# An antibody Fv against a winged helix-turn-helix domain

The target is a winged helix-turn-helix domain-containing protein from Bacteroidota, possibly represented here by one domain.

Target sequence: MKDEIGINAGLIWQHINLKGECSLKTLKKELKLNDAKTNLALGWLTREGKIGSFEKEGEQIYFLIF

Starting Fv: VH: EVQLQQSGAELVRPGASVKLSCTASGFTIINYVMHWVKQRPEQGLEWIGRIFPRTGRTRYAPKFQDKATITADTSSNTAYLQLSSLTSEDTAVYYCTRLHVGDDDDEDYWGQGTTLTVSS VL: DIQMTQTTSSLSASLGDRVTISCRASQDINNELNWYQQKPDGTVKLLIYYADSLESGVPSRFSGSGSGTDYSLTISNLEQEDIATYFCQQLNSLPFTFGGGTKLEIK

The site combines a helical surface bearing Asn17, Leu18, Lys19, Lys29 and Glu30 with strands presenting Phe54, Lys56 and Phe63. Loops contribute Gly20, Glu21 and Phe66.

Binder residues are marked VH or VL and numbered sequentially along each chain; unmarked residues belong to the target. All structures and binding effects are model predictions, and experiments might show otherwise. Each step is compared with the incumbent, the best design so far.

## 1. VL position 91

Alanine in place of VL Leu91 can be called neutral for predicted binding. A backbone hydrogen bond to Lys19 fades to a glancing contact, and VL Phe96 leaves Leu18, while VH Asp103 gains packing on Glu30. The starting design remains the incumbent.

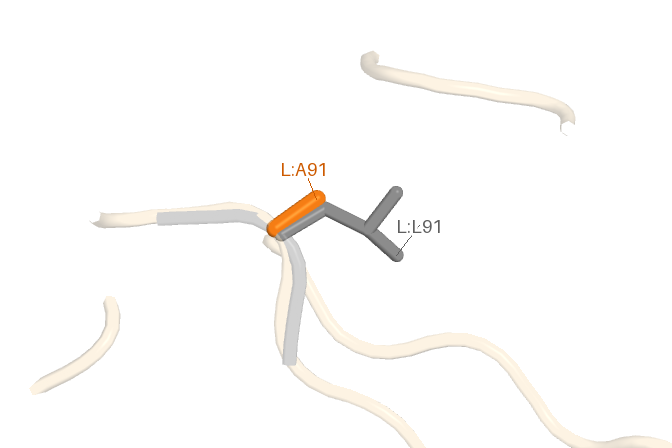
Alanine in place of VL Leu91, with no target residue near enough to draw; close-ups show old side chains in gray, new ones in orange and target residues in blue. These views use one predicted model apiece and draw its polar contacts as dashes; only those that persist from model to model count as bonds in the text.

## 2. VL position 94

Tyrosine in place of VL Leu94 sharply weakens predicted affinity. The leucine packs against Leu18, whereas the variant has no reliable docked structure. The larger ring may not fit this small hydrophobic contact.

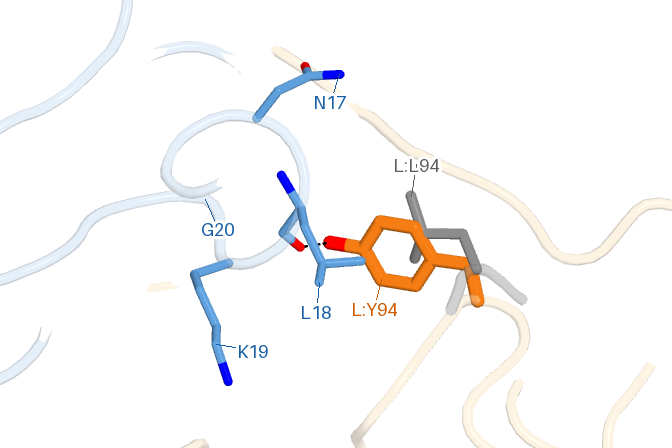
Tyrosine in place of VL Leu94, with Asn17, Leu18, Lys19 and Gly20.

## 3. VH position 52

With histidine in place of VH Phe52, the complex is predicted to form more readily. Phenylalanine lies against Glu21, Phe54 and Phe63. Histidine gives up Phe54 but keeps the other two and hydrogen-bonds to Glu21, so a polar ring seems to suit this border between acidic and aromatic residues. VH Asn31 also gains a backbone hydrogen bond with Lys56, and VH Asp106 no longer crowds the like-charged Glu21. The variant becomes the incumbent.

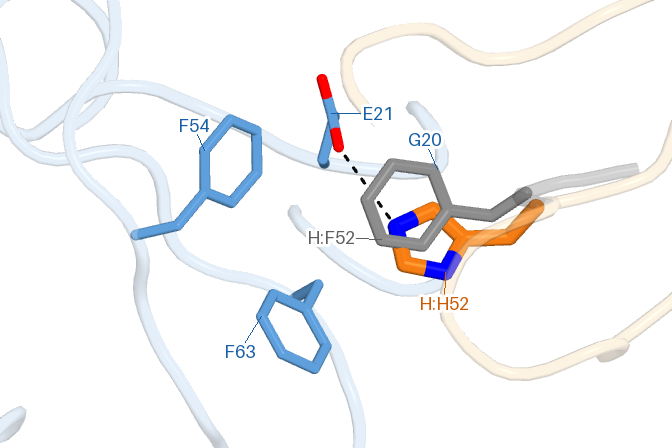
Histidine in place of VH Phe52, with Gly20, Glu21, Phe54 and Phe63.

## 4. VL position 93

Threonine in place of VL Ser93 is expected to bind on par with the incumbent and is not retained. Both residues merely brush Leu18, leaving the added methyl group little to engage.

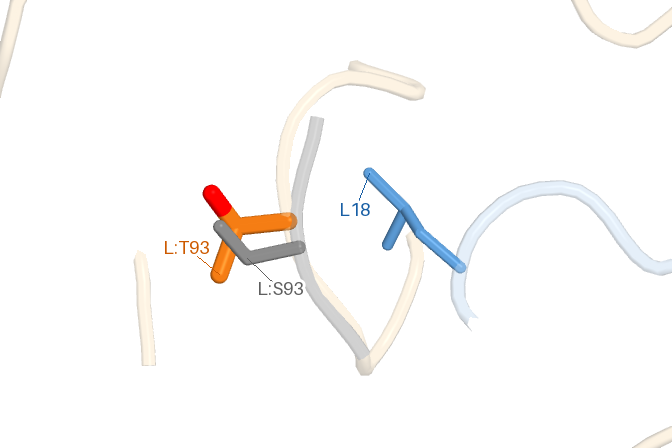
Threonine in place of VL Ser93, beside Leu18.

## 5. VL position 94

Serine in place of VL Leu94 is computed to be unfavorable for binding. Packing on Leu18 dwindles to a faint touch, presumably because serine is too short and polar to cover that side chain.

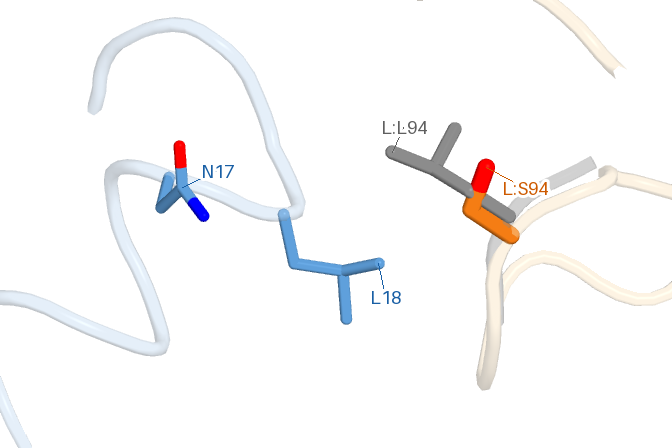
Serine in place of VL Leu94, with Asn17 and Leu18.

## 6. VL position 92

With tyrosine in place of VL Asn92, predicted binding is about equal, and the incumbent stands. Like asparagine, the ring only grazes Leu18, suggesting a position at the rim of the interface.

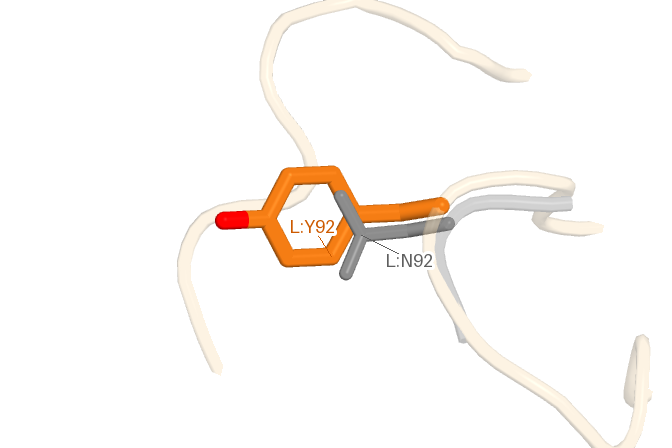
Tyrosine in place of VL Asn92, with no target residue close enough to show.

## 7. VH position 55

Leucine in place of VH Thr55 is a heavy loser in predicted binding. Threonine rests on Phe63, but with leucine no dependable complex emerges. Although leucine often pairs well with aromatic rings, there may be room here only for something compact.

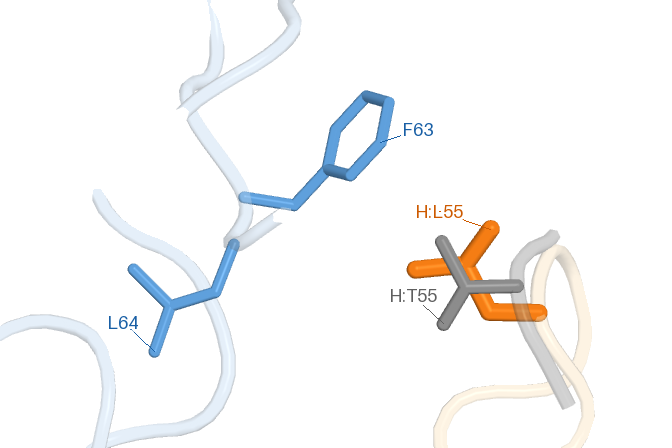
Leucine in place of VH Thr55, with Phe63 and Leu64.

## 8. VL position 92

Methionine in place of VL Asn92 leaves predicted affinity as it is and is set aside. It too only skims Leu18. VL Leu94 loses its packing on Leu18, and the contacts do not explain why this carries no apparent cost.

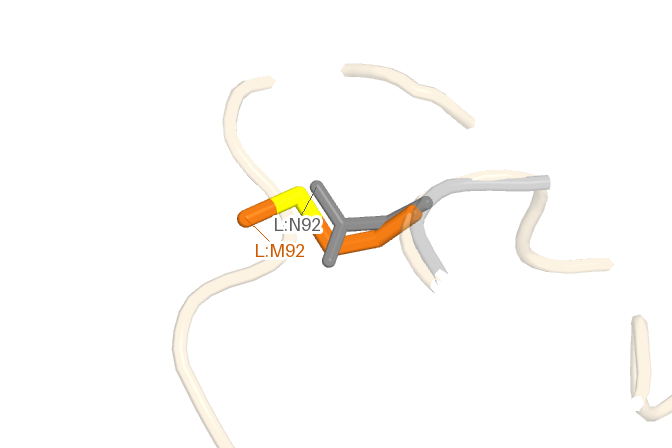
Methionine in place of VL Asn92, with no target residue in drawing range.

## 9. VH position 32

With leucine in place of VH Tyr32, the complex is expected to form far less readily. Tyrosine lies against Lys56, whereas leucine contacts Phe54. VH Asn31, VH His52 and VH Asp103 lose hydrogen bonds to Lys56, Glu21 and Glu30 respectively, and VH Arg98 comes near the like-charged Lys56. This wider disturbance seems to outweigh new packing of VL Tyr50 on Lys29.

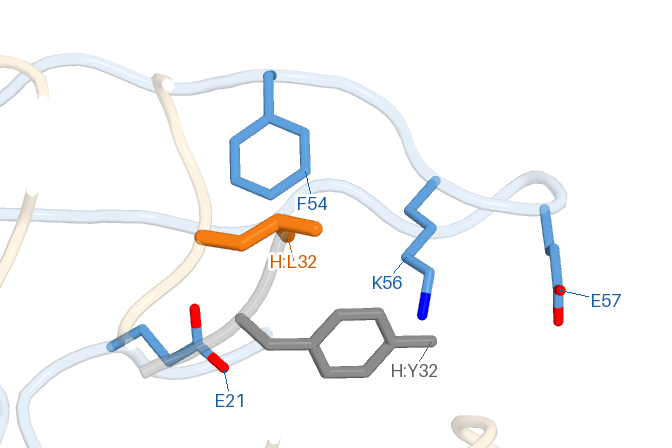
Leucine in place of VH Tyr32, with Glu21, Phe54, Lys56 and Glu57.

## 10. VH position 50

Glutamine in place of VH Arg50 is predicted to bind much more weakly than the incumbent. Arginine hydrogen-bonds to the backbone of Asn17 and Leu18; glutamine, shorter and uncharged, makes no lasting contact. Carbonyls at a helix end are good partners for a guanidinium group, which may explain the loss. VH Val33 also leaves Glu21, and VH Arg57 leaves Leu64.

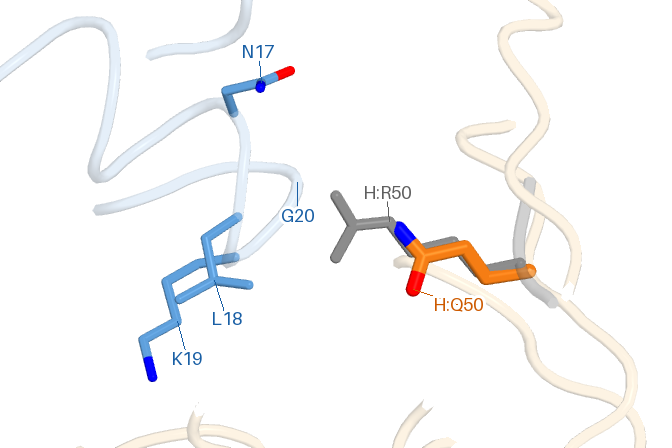
Glutamine in place of VH Arg50, with Asn17, Leu18, Lys19 and Gly20.

## 11. VH position 57

Tyrosine in place of VH Arg57 is favorable for modelled binding. Arginine hydrogen-bonds to Asn17 and packs on Leu64 and Phe66, while tyrosine keeps only Phe66. Pairing two aromatic rings may be worth more than what is surrendered, though the contacts alone do not account for the gain. The substitution joins VH His52 in the incumbent.

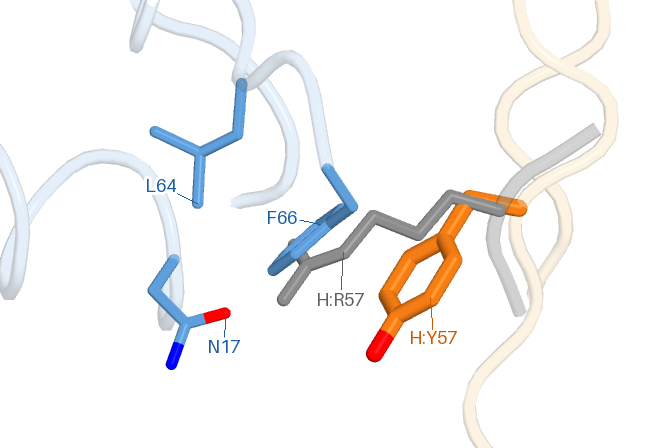
Tyrosine in place of VH Arg57, with Asn17, Leu64 and Phe66.

## 12. VH positions 33 and 55

With lysine in place of VH Val33 and glutamate in place of VH Thr55, predicted binding is far worse. Valine covers Gly20 and Glu21; lysine leaves Gly20 and forms a salt bridge with Glu21. Glutamate meets Phe54, where threonine met Phe63. The Fv shifts, making new contacts through VH His52 and VH Tyr57 but losing those of VH Asn31 and VH Tyr32 with Phe54 and Lys56. Neither substitution can be singled out as the cause.

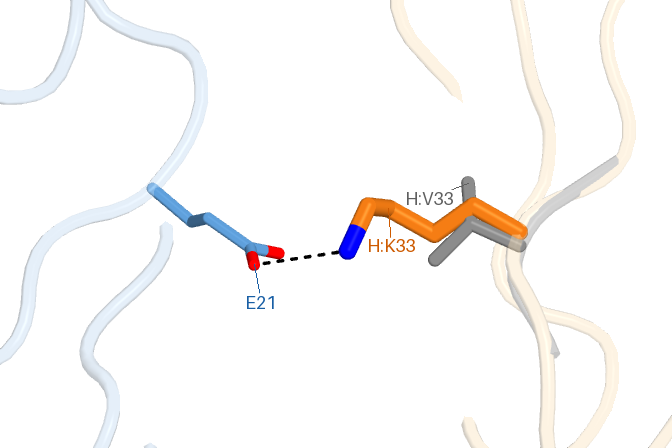
Lysine in place of VH Val33, beside Glu21, with the old binder superposed on the new pose.

## 13. VH position 103 and VL position 91

Glycine in place of VH Asp103, with phenylalanine in place of VL Leu91, counts as neutral for predicted binding. Glycine keeps the backbone hydrogen bond to Glu30 but loses aspartate's packing and its salt bridge to Lys29, which VH Asp104 takes over. Phenylalanine, like the incumbent's leucine, hardly reaches the target. Lys19 trades a salt bridge with VL Glu32 for a backbone hydrogen bond with VH Val101. These exchanges appear to cancel, and the incumbent stays.

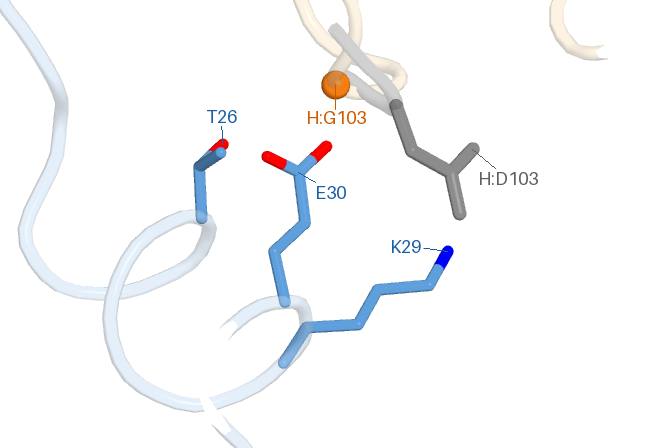
Glycine in place of VH Asp103, with Thr26, Lys29 and Glu30.

## 14. VH position 54

Serine in place of VH Arg54 greatly reduces predicted affinity, and the variant's placement is uncertain. Arginine packs across Phe54 and Phe63. A long, flat-ended cation suits aromatic surfaces, and serine probably cannot span them.

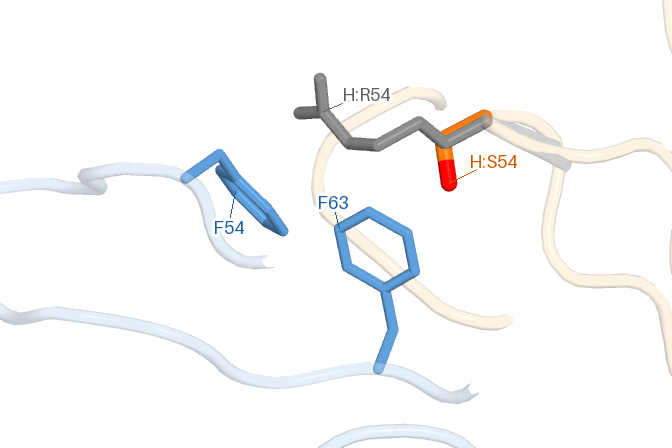
Serine in place of VH Arg54, with Phe54 and Phe63, the variant superposed on the earlier design's pose.

## 15. VH position 32

With alanine in place of VH Tyr32, the complex is predicted to form less readily. Packing on Lys56 disappears, leaving a marginal contact with Glu21. Both replacements tried here lose Lys56, which suggests that the ring supports the lysine's long side chain.

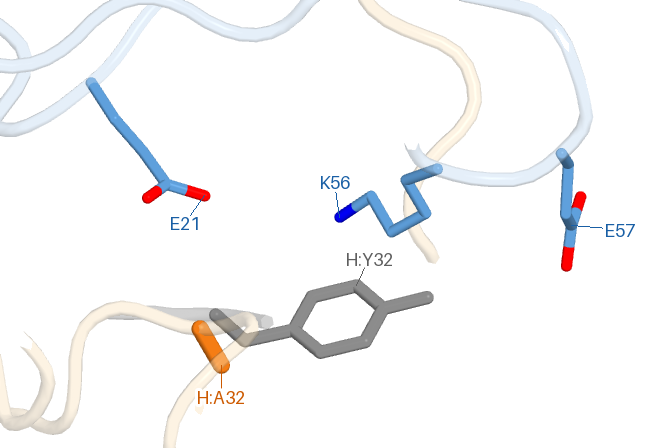
Alanine in place of VH Tyr32, with Glu21, Lys56 and Glu57.

## 16. VL position 94

Glutamine in place of VL Leu94 is expected to bind far more weakly than the incumbent. It still packs on Leu18 and adds a hydrogen bond to its backbone, so lost contact is not the explanation. Burying an amide may be costly; taken with tyrosine and serine, the result points to a preference for a medium-sized nonpolar group.

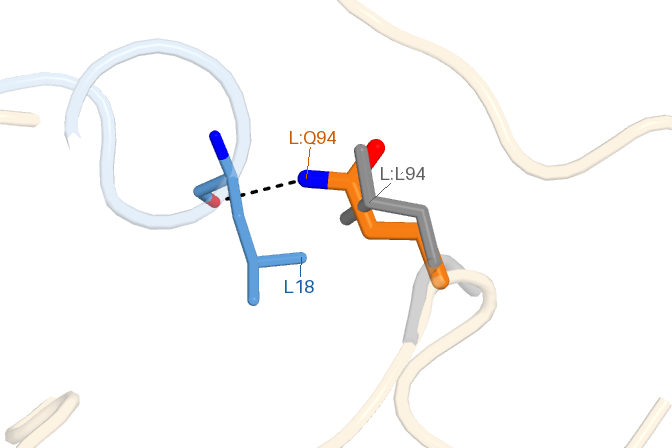
Glutamine in place of VL Leu94, beside Leu18.

## 17. VH position 103 and VL position 91

Serine in place of VH Asp103, with alanine in place of VL Leu91, is favorable for predicted binding. Serine forfeits the Lys29 salt bridge but retains packing on Lys29 and Glu30 and the backbone hydrogen bond to Glu30, to which it adds another. A hydroxyl plausibly suits this acidic neighbor better than a carboxylate does.

Alanine makes a backbone hydrogen bond with Lys19, which the leucine only grazes. VL Tyr50 settles against Lys29 and Glu30, while VL Phe96 leaves Leu18. Alanine alone was neutral in step 1, but in a different background, so the credit stays with the pair. Both are retained.

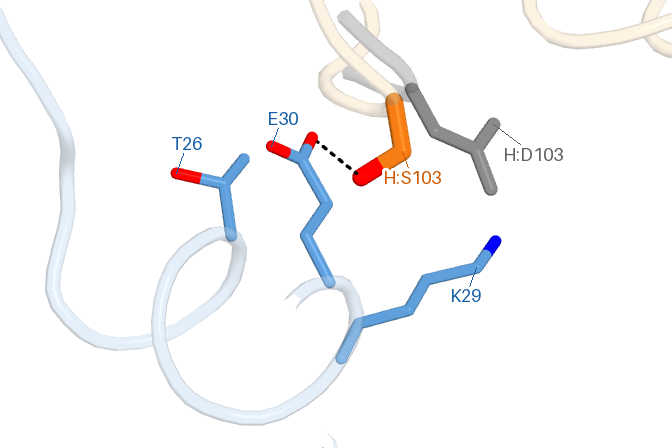
Serine in place of VH Asp103, with Thr26, Lys29 and Glu30.

## The resulting design

The best design carries VH His52, VH Tyr57, VH Ser103 and VL Ala91, and is predicted to bind far better than the starting Fv. Its interface is modelled with confidence and includes a hydrogen bond from VH Tyr57 to the backbone of Phe66.

Final sequence: VH: EVQLQQSGAELVRPGASVKLSCTASGFTIINYVMHWVKQRPEQGLEWIGRIHPRTGYTRYAPKFQDKATITADTSSNTAYLQLSSLTSEDTAVYYCTRLHVGSDDDEDYWGQGTTLTVSS VL: DIQMTQTTSSLSASLGDRVTISCRASQDINNELNWYQQKPDGTVKLLIYYADSLESGVPSRFSGSGSGTDYSLTISNLEQEDIATYFCQQANSLPFTFGGGTKLEIK

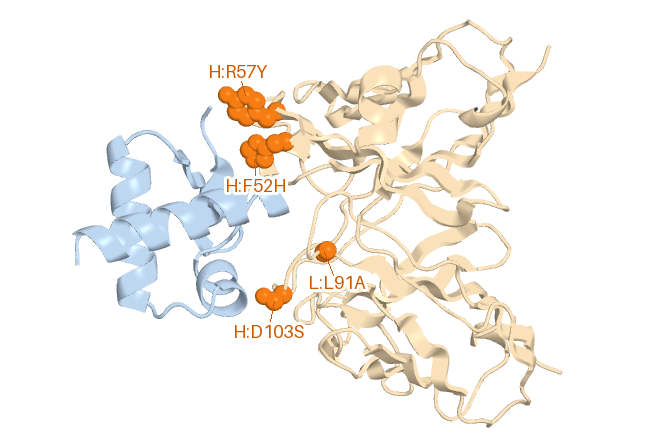
The final complex, with the target in pale blue, the binder in pale orange and side chains that differ from the start as orange spheres.

## What the target asks of a binder

On the strands, the predictions favor arginine at VH 54 across Phe54 and Phe63, compact threonine at VH 55, and tyrosine at VH 32 against Lys56. The neighboring loops favor rings: histidine at VH 52 to hydrogen-bond with Glu21, and tyrosine at VH 57 on Phe66.

On the helical surface, they favor arginine at VH 50 for the backbone of Asn17 and Leu18, and leucine at VL 94 for the Leu18 side chain. Serine at VH 103 beside Glu30 is favored in combination with alanine at VL 91. VL 92 and VL 93 tolerate the substitutions tried but offer no gain.

The changes to avoid are shortening the arginines at VH 50 and VH 54, removing the ring at VH 32, enlarging VH 55, and putting polar or bulky groups at VL 94. A new salt bridge or hydrogen bond does not ensure better predicted binding, particularly when it displaces established contacts.